Designing a nanobody against integration host factor subunit alpha

The target was the alpha subunit of integration host factor, a bacterial protein that bends DNA. Its site combined a largely hydrophobic helical surface with neighbouring loops and a strand. Every structure and binding effect described here was computed, and none was measured.

The target sequence: MAGENIAKGTVTKADIVEKVYQKIGFSKKESSELVELVLGTLKGALQTGSKVKISGFGNFVVRQKPERVGRNPQTGEQITISARRRLTFRPSQVFRAVLNGEDITGLTDDDDDADDDMYDFDEE

The starting nanobody, our binder: QVQLQESGGGLVQPGGSLRLSCSASGSILIVLVSGWYRQALGKQRELVANILYSGVAKYIDSVKGRFTISRDNAKNMVYLQMNSLKPEDTAVYFCNANILASGPHISLNSYWGQGTQVTVSS

The predicted pose of the binder on its target:
């Protein structure tokens, strides 16, 4: 992955659209519309509570965080933290191996829904 | 589980016409990009035409003006109308689609049909 984004510190939606444009050969407008269509569909699915799994990449899971008691870190006073929905991302086994420079030969992205339900990346 | 099924192939004389159909079944949210590929005996599979969800289409030069790709998004169908067929159009034609599916998880994958034979000979 070193060198692919050397000229840019952040990969943006426009960079993704450019790659789609280069690969499929339709116009940039058409490529942008495809990218927007995929992203909009994924957002809609997550809004309804569906899990989004992208093979070789990872899982997006929306979890309900219940109401609870916390403390204001500035004052130390007890506060009520309201219930809310949180989005978490769990990288696939293949993606984690790639990030760590490991050999991906023979790795699979078989999904284990039980493990996903037990896993929580939500940190303060 | 998403599956693609081609139909409409057959034997036709030069100058004739055929219409291929590709039906996508399963838990489909969106067919993003679909197309037709062909593989002649002893050759590599080549793109013939593809079509975006919007209906915008592209063709290889050898079929421009003779072939028309179209789609029905409501029925998850993709069609290839082949006119003025030539012997060099003889091949197995495969439907391909990139589909956002809603199985146990939402996924985006490329799917292929099993192919349908088109033979153009006198």

Numbering is sequential along each chain, with no antibody scheme applied. At the start, the binder's CDR1 loop lay against target Leu34, Leu37, Val38 and Thr41. CDR2 gathered around target Gly25, Phe26 and Glu30, and CDR3 paired with the strand at target Lys51 and Lys53. Each candidate carried replacements in the binder and was compared with the parent sequence, the best design up to that point.

Candidate 1. With Leu32→Pro + Val56→Ala, the binder was expected to bind more tightly. In CDR1, Pro32 kept target Val38 but let go of Leu37. In CDR2, Ala56 still reached target Phe26 and Glu30, while binder Leu100 gained target Leu42. Proline may have stiffened its loop, though neither replacement was tested alone. Both entered the parent sequence.

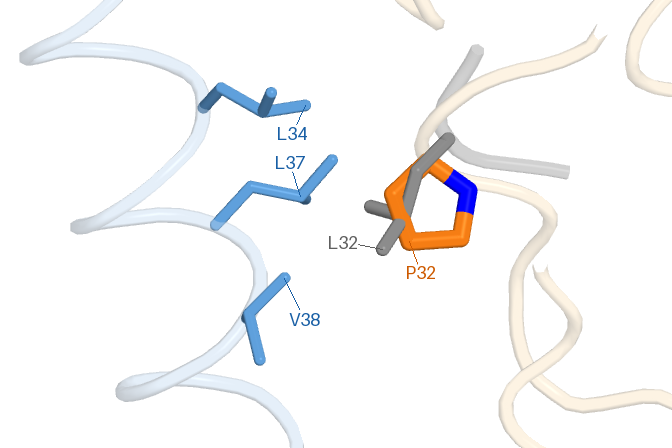
Leu32→Pro beside target Leu34, Leu37 and Val38, with the old side chain gray, the new one orange and target residues blue. Each close-up shows one of several predicted models, with close polar atoms joined by dashes; only those that persist from model to model count as bonds in the text.

Candidate 2. Introducing Val33→Ile + Tyr53→Leu + Ala56→Asp gave a steep decline in predicted binding. Val33 had rested on target Leu34, and Tyr53 on target Leu37, but the variant could not be placed reliably. Aspartate put a negative charge where alanine had touched target Glu30, so repulsion was a plausible cause. The parent sequence stayed.

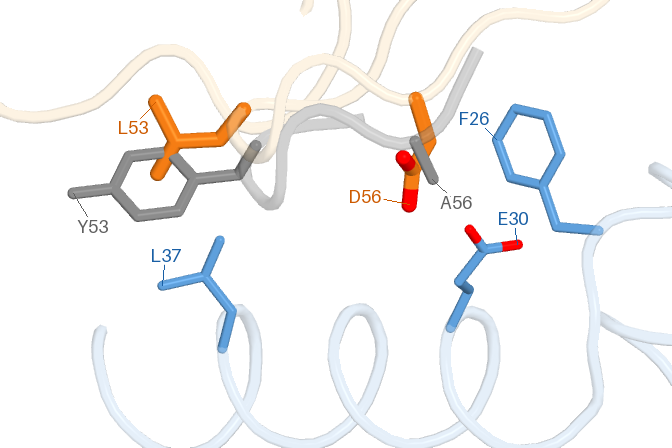
Ala56→Asp and Tyr53→Leu with target Phe26, Glu30 and Leu37.

Candidate 3. With Pro32→Ile + Ala57→Thr, modelled binding came out weaker than for the parent sequence. Ile32 added target Leu34 to its contact with Val38, and binder position 57 only grazed target Phe26 before and after. The contacts did not explain the loss, and neither replacement was kept.

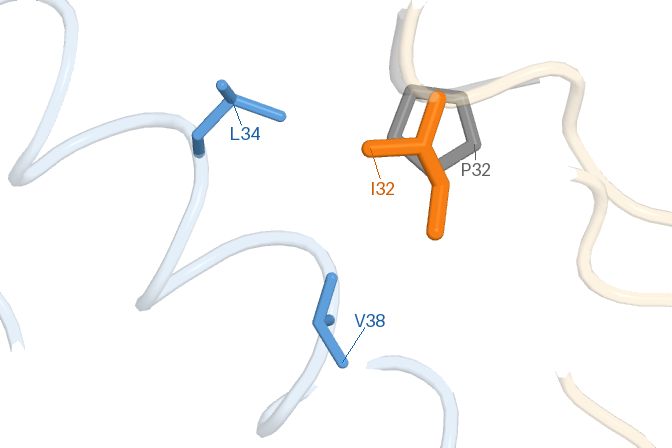
Pro32→Ile with target Leu34 and Val38.

Candidate 4. The computed outcome of Pro32→Glu + Ala56→Asn for engagement of the target was a heavy loss. No dependable binding geometry emerged. Glutamate brought charge to a position facing the nonpolar target Val38, and asparagine brought polar bulk beside target Phe26. Either could have been costly, and both were dropped.

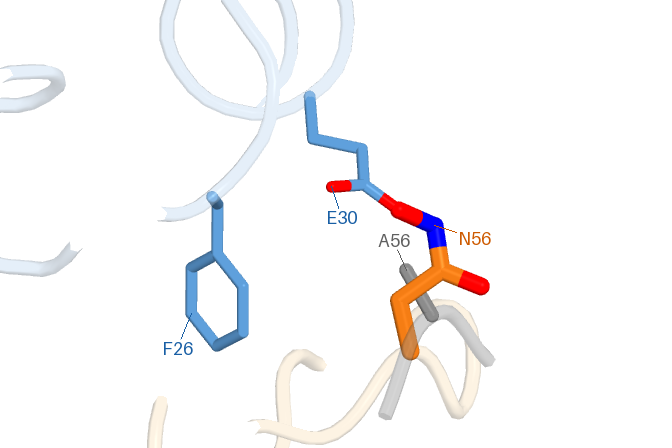
Ala56→Asn with target Phe26 and Glu30.

Candidate 5. After Pro32→Phe + Leu52→Trp, the binder was predicted to bind far more loosely. Pro32 had sat against target Val38, and Leu52 in CDR2 against target Phe26. The variant's position was uncertain, perhaps because these spaces could not take large rings. It was set aside.

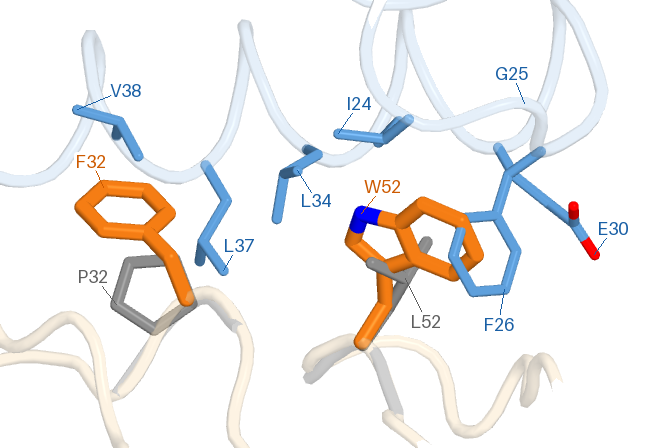
Leu52→Trp and Pro32→Phe, laid onto the earlier design's pose, with target Phe26, Glu30, Leu34, Leu37 and Val38.

Candidate 6. The Val31→Pro + Ala56→Ser variant was built from the parent sequence and was modelled as much the weaker binder, with no clear docking arrangement. Val31 had made no lasting target contact, but proline there could have distorted CDR1. Serine also added a hydroxyl next to target Phe26 and Glu30. The two effects could not be separated, and the parent sequence stood.

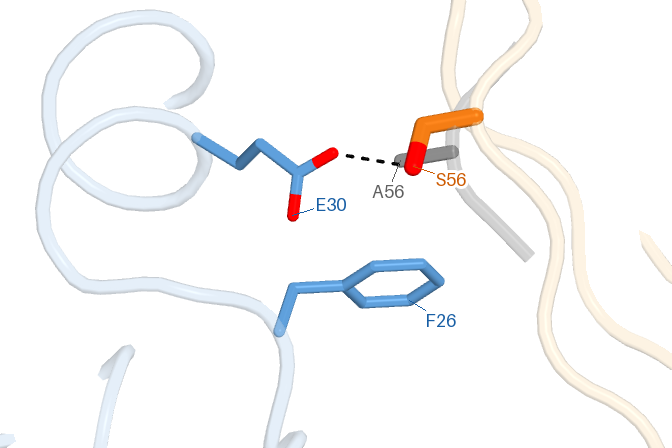
Ala56→Ser with target Phe26 and Glu30.

Candidate 7. With Leu52→Phe + Pro104→Ala, the binder was expected to bind much less tightly. How it would sit on the target was unresolved. Phenylalanine may have crowded target Phe26, where leucine had fitted. Pro104 had no regular contact with the target, though it may have helped shape CDR3. Both original residues were retained.

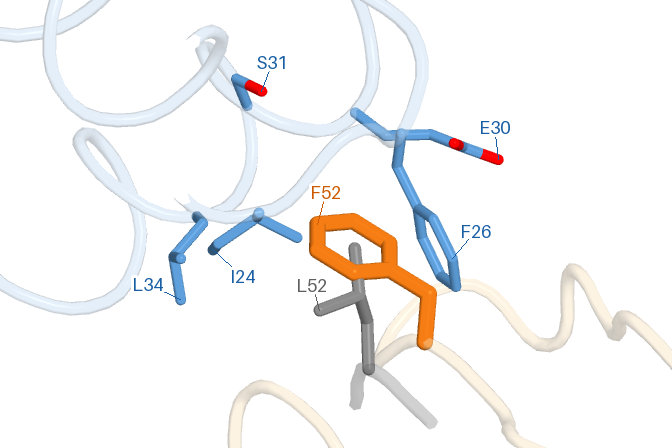
Leu52→Phe with target Ile24, Phe26, Glu30 and Leu34.

Candidate 8. Introducing Tyr53→Leu + His105→Tyr brought a decline in predicted binding. Leu53 still met target Leu37, and Tyr105 in CDR3 still lay against target Lys51 and Lys53. The only contact lost was elsewhere, between binder Ala56 and target Glu30, which offered little explanation. Neither replacement went forward.

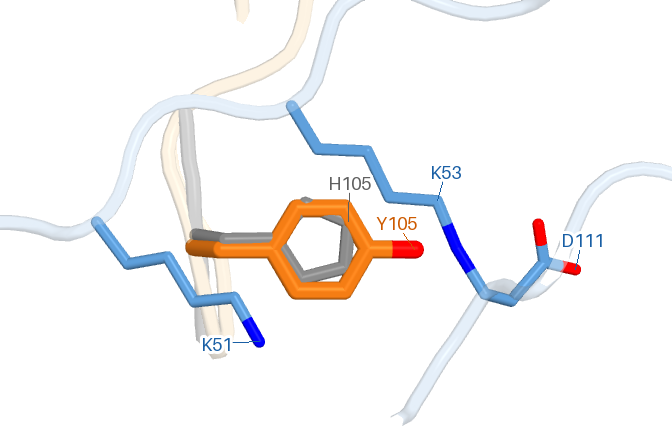
His105→Tyr with target Lys51, Lys53 and Asp111.

Candidate 9. With Leu52→Ala + Lys58→Trp, computed binding came out far weaker than for the parent sequence, and the complex was poorly defined. Alanine probably left a gap beside target Phe26. Tryptophan displaced a CDR2 lysine that had touched the same ring and hydrogen-bonded to the backbone of target Gly25. The pair was discarded.

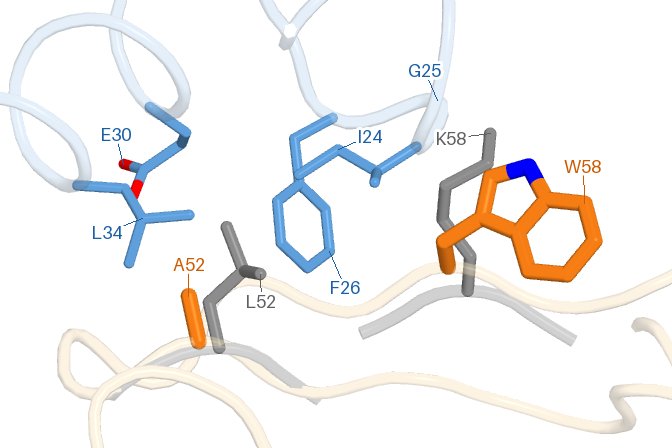
Lys58→Trp and Leu52→Ala with target Gly25, Phe26, Glu30 and Leu34.

Candidate 10. The outcome of Ala57→Leu + Lys58→Leu + His105→Thr was a large predicted loss of engagement. The model gave no trustworthy placement. A leucine side chain could not supply the hydrogen bond to target Gly25, although added bulk at binder position 57, or a shorter residue facing target Lys51 and Lys53, might also have mattered. The parent sequence was unchanged.

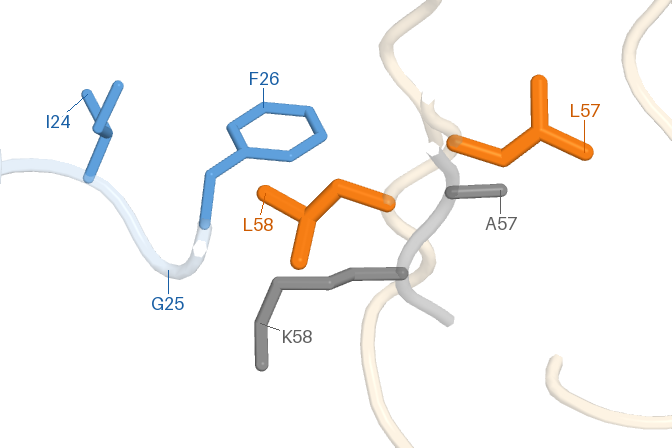
Lys58→Leu and Ala57→Leu with target Ile24, Gly25 and Phe26.

Candidate 11. After Leu52→Tyr + Ser107→Asn, the binder was predicted to hold far more loosely, and its orientation was in doubt. Ser107 had merely brushed target Lys53. Three aromatics and alanine had now all accompanied large losses at binder position 52. This suggested that leucine's size and shape suited target Phe26, although each test included another replacement. Leu52 and Ser107 stayed.

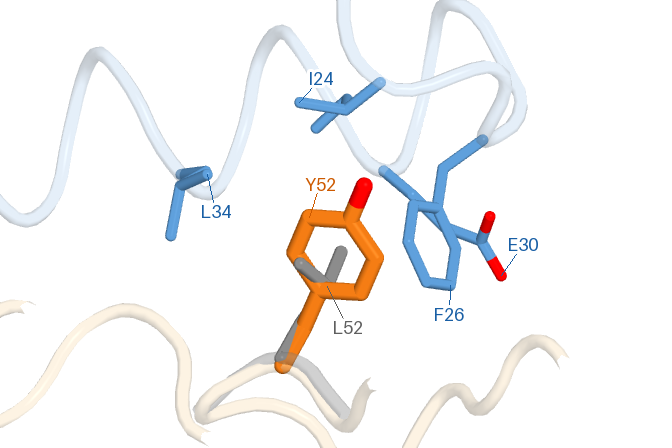
Leu52→Tyr, laid onto the earlier design's pose, with target Ile24, Phe26, Glu30 and Leu34.

Candidate 12. The Val33→Ile + Tyr53→His + Ile106→Val variant was the stronger predicted binder relative to the parent sequence. Ile33 left target Leu34 and just reached Ile24, while His53 kept target Leu37. In CDR3, Val106 lost target Ser50 but retained Ala45, Val52 and the backbone hydrogen bonds to Lys51 and Lys53. These contacts did not account for the gain. All three replacements were carried forward.

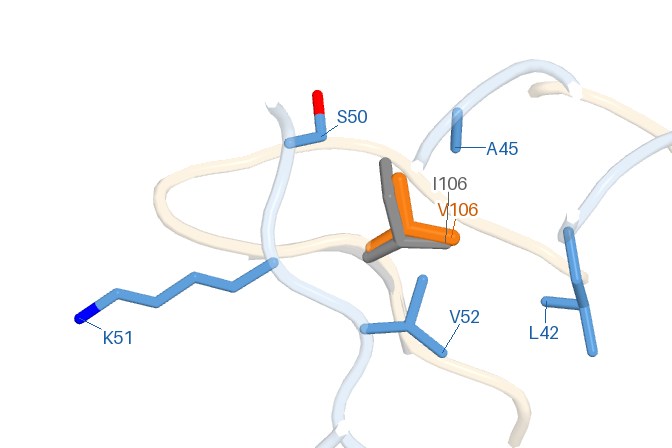
Ile106→Val with target Leu42, Ala45, Ser50, Lys51 and Val52.

Candidate 13. With Pro32→Leu + Ala56→Ser, the binder was expected to bind less tightly. Yet Leu32 added target Leu37 to Leu34 and Val38, Ser56 hydrogen-bonded to target Glu30, and binder Ile33 gained target Leu34. As in candidate 3, removing proline gave more contacts but a poorer prediction, hinting that its value lay in loop shape. Serine may also have paid a price for shedding water. Pro32 and Ala56 remained.

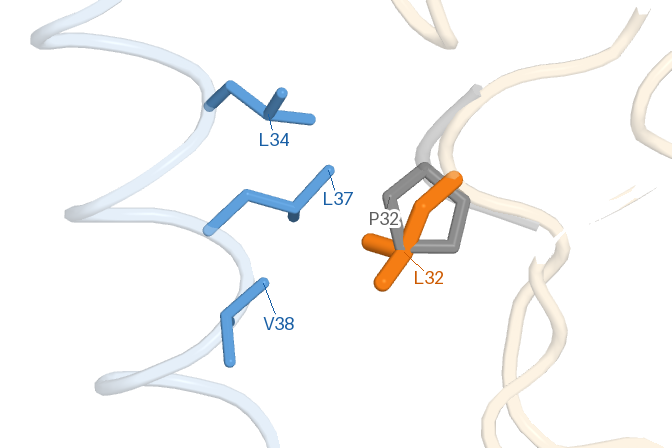
Pro32→Leu with target Leu34, Leu37 and Val38.

Candidate 14. Introducing Ile28→Asn + Asn98→Leu + His105→Asp gave an improvement in modelled binding. Asp105 kept both target lysines and formed a salt bridge with Lys53. Binder positions 28 and 98 made no persistent target contact before or after. Binder Pro32 gained target Leu37 and Ile33 gained Leu34, while binder Leu29 and Ile30 lost target Thr41 and Val106 lost Val52. The charge pairing was an appealing explanation, but it was not isolated. All three joined the parent sequence.

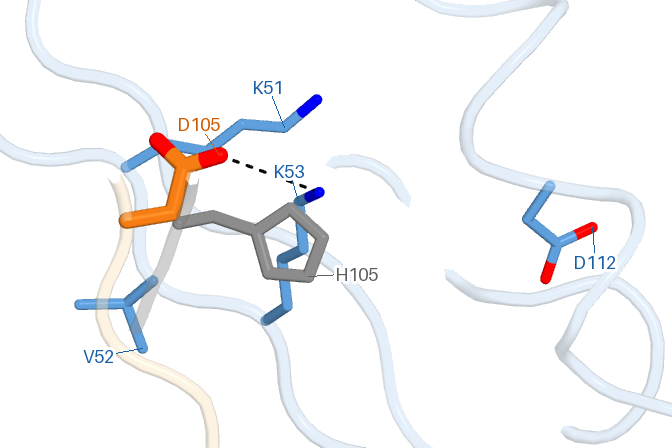
His105→Asp with target Lys51, Val52 and Lys53.

Candidate 15. With Ala56→Asp + Leu108→Thr, predicted binding came out much weaker than for the parent sequence. Asp56 lost target Phe26 and sat close to the like charge of Glu30, supporting the repulsion suspected in candidate 2. In CDR3, Thr108 kept target Ile54 and a backbone hydrogen bond to Lys53, but lost the one to Ser55, perhaps fraying the strand pairing. Neither was adopted.

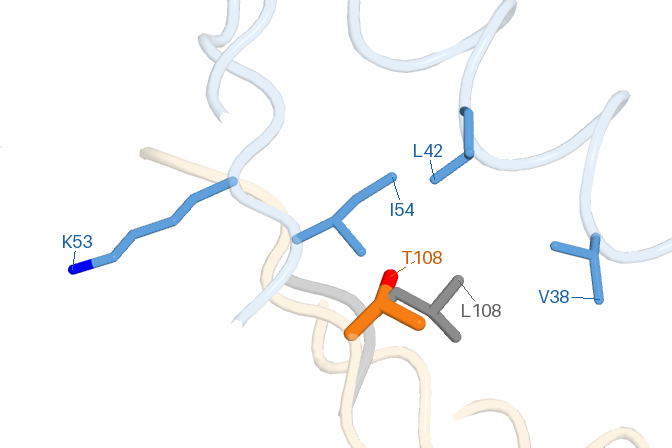
Leu108→Thr with target Val38, Leu42, Lys53 and Ile54.

Candidate 16. The computed outcome of Lys58→Asn + Val106→Leu for engagement was an improvement. Asn58 preserved the hydrogen bond to target Gly25 and the contact with Phe26, as a polar donor could. Valine had packed only against target Ala45, whereas Leu106 also reached Thr41, Leu42 and Val52 with its backbone bonds intact. Better filling of that hollow plausibly helped, though the credit could not be divided. Both entered the parent sequence.

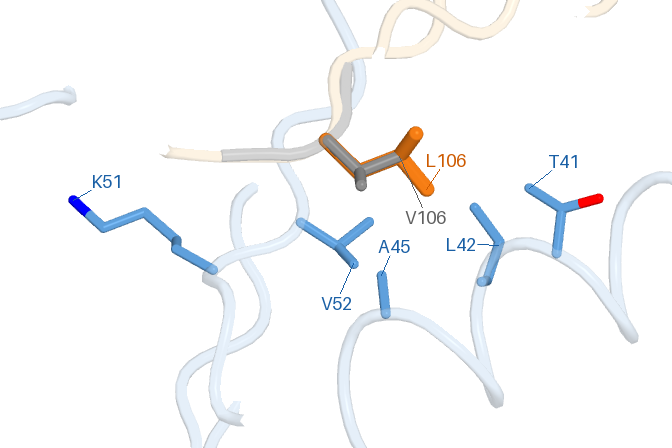
Val106→Leu with target Thr41, Leu42, Ala45, Lys51 and Val52.

Candidate 17. After Ile30→Tyr + Ile33→Met, the binder was predicted to bind far more loosely. Tyr30 still touched target Leu37, but Met33 kept only Ile24 and lost Leu34. Binder Leu100 also lost target Val38, and binder Asn109 lost its hydrogen bond to target Ser55. Reshaping CDR1 may have shifted the fit as far away as CDR3. Both replacements were rejected.

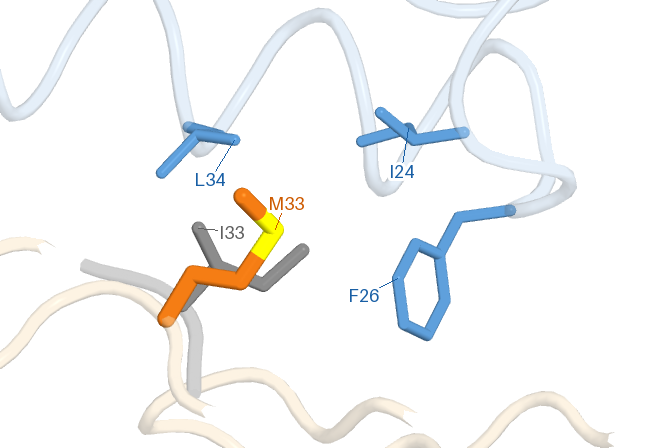
Ile33→Met with target Ile24, Phe26 and Leu34.

The best design overall was candidate 16. It was predicted to bind far better than the starting nanobody, with a confidently modelled interface.

Its sequence: QVQLQESGGGLVQPGGSLRLSCSASGSNLIVPISGWYRQALGKQRELVANILHSGAANYIDSVKGRFTISRDNAKNMVYLQMNSLKPEDTAVYFCNALILASGPDLSLNSYWGQGTQVTVSS

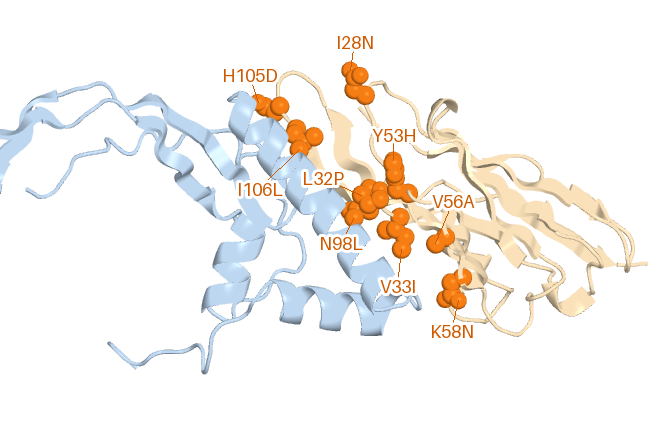
The whole final complex, with the target pale blue, the binder pale orange and side chains that differ from the start as orange spheres.

Because replacements always came in groups, the preference at any one position remained an inference. Against the helical surface of target Leu34, Leu37 and Val38, the predictions favored compact nonpolar residues, namely binder Ile30, Pro32 and Ile33, with His53 and Leu100 alongside. Around target Phe26, they favored leucine at binder position 52, a small alanine at 56, and a side chain at 58, such as asparagine, able to donate a hydrogen bond to target Gly25.

Along the target's strand, they favored backbone pairing through binder Leu106 and Leu108, with Leu106 filling the hollow by target Leu42 and Ala45. Binder Asp105 supplied a negative charge for target Lys53, and Asn109 a hydrogen bond to target Ser55. The predictions argued against aromatic rings at binder positions 30, 32 and 52, charge at 32, and nonpolar residues at 58. They also disfavored polar residues at 56, particularly an acid facing target Glu30.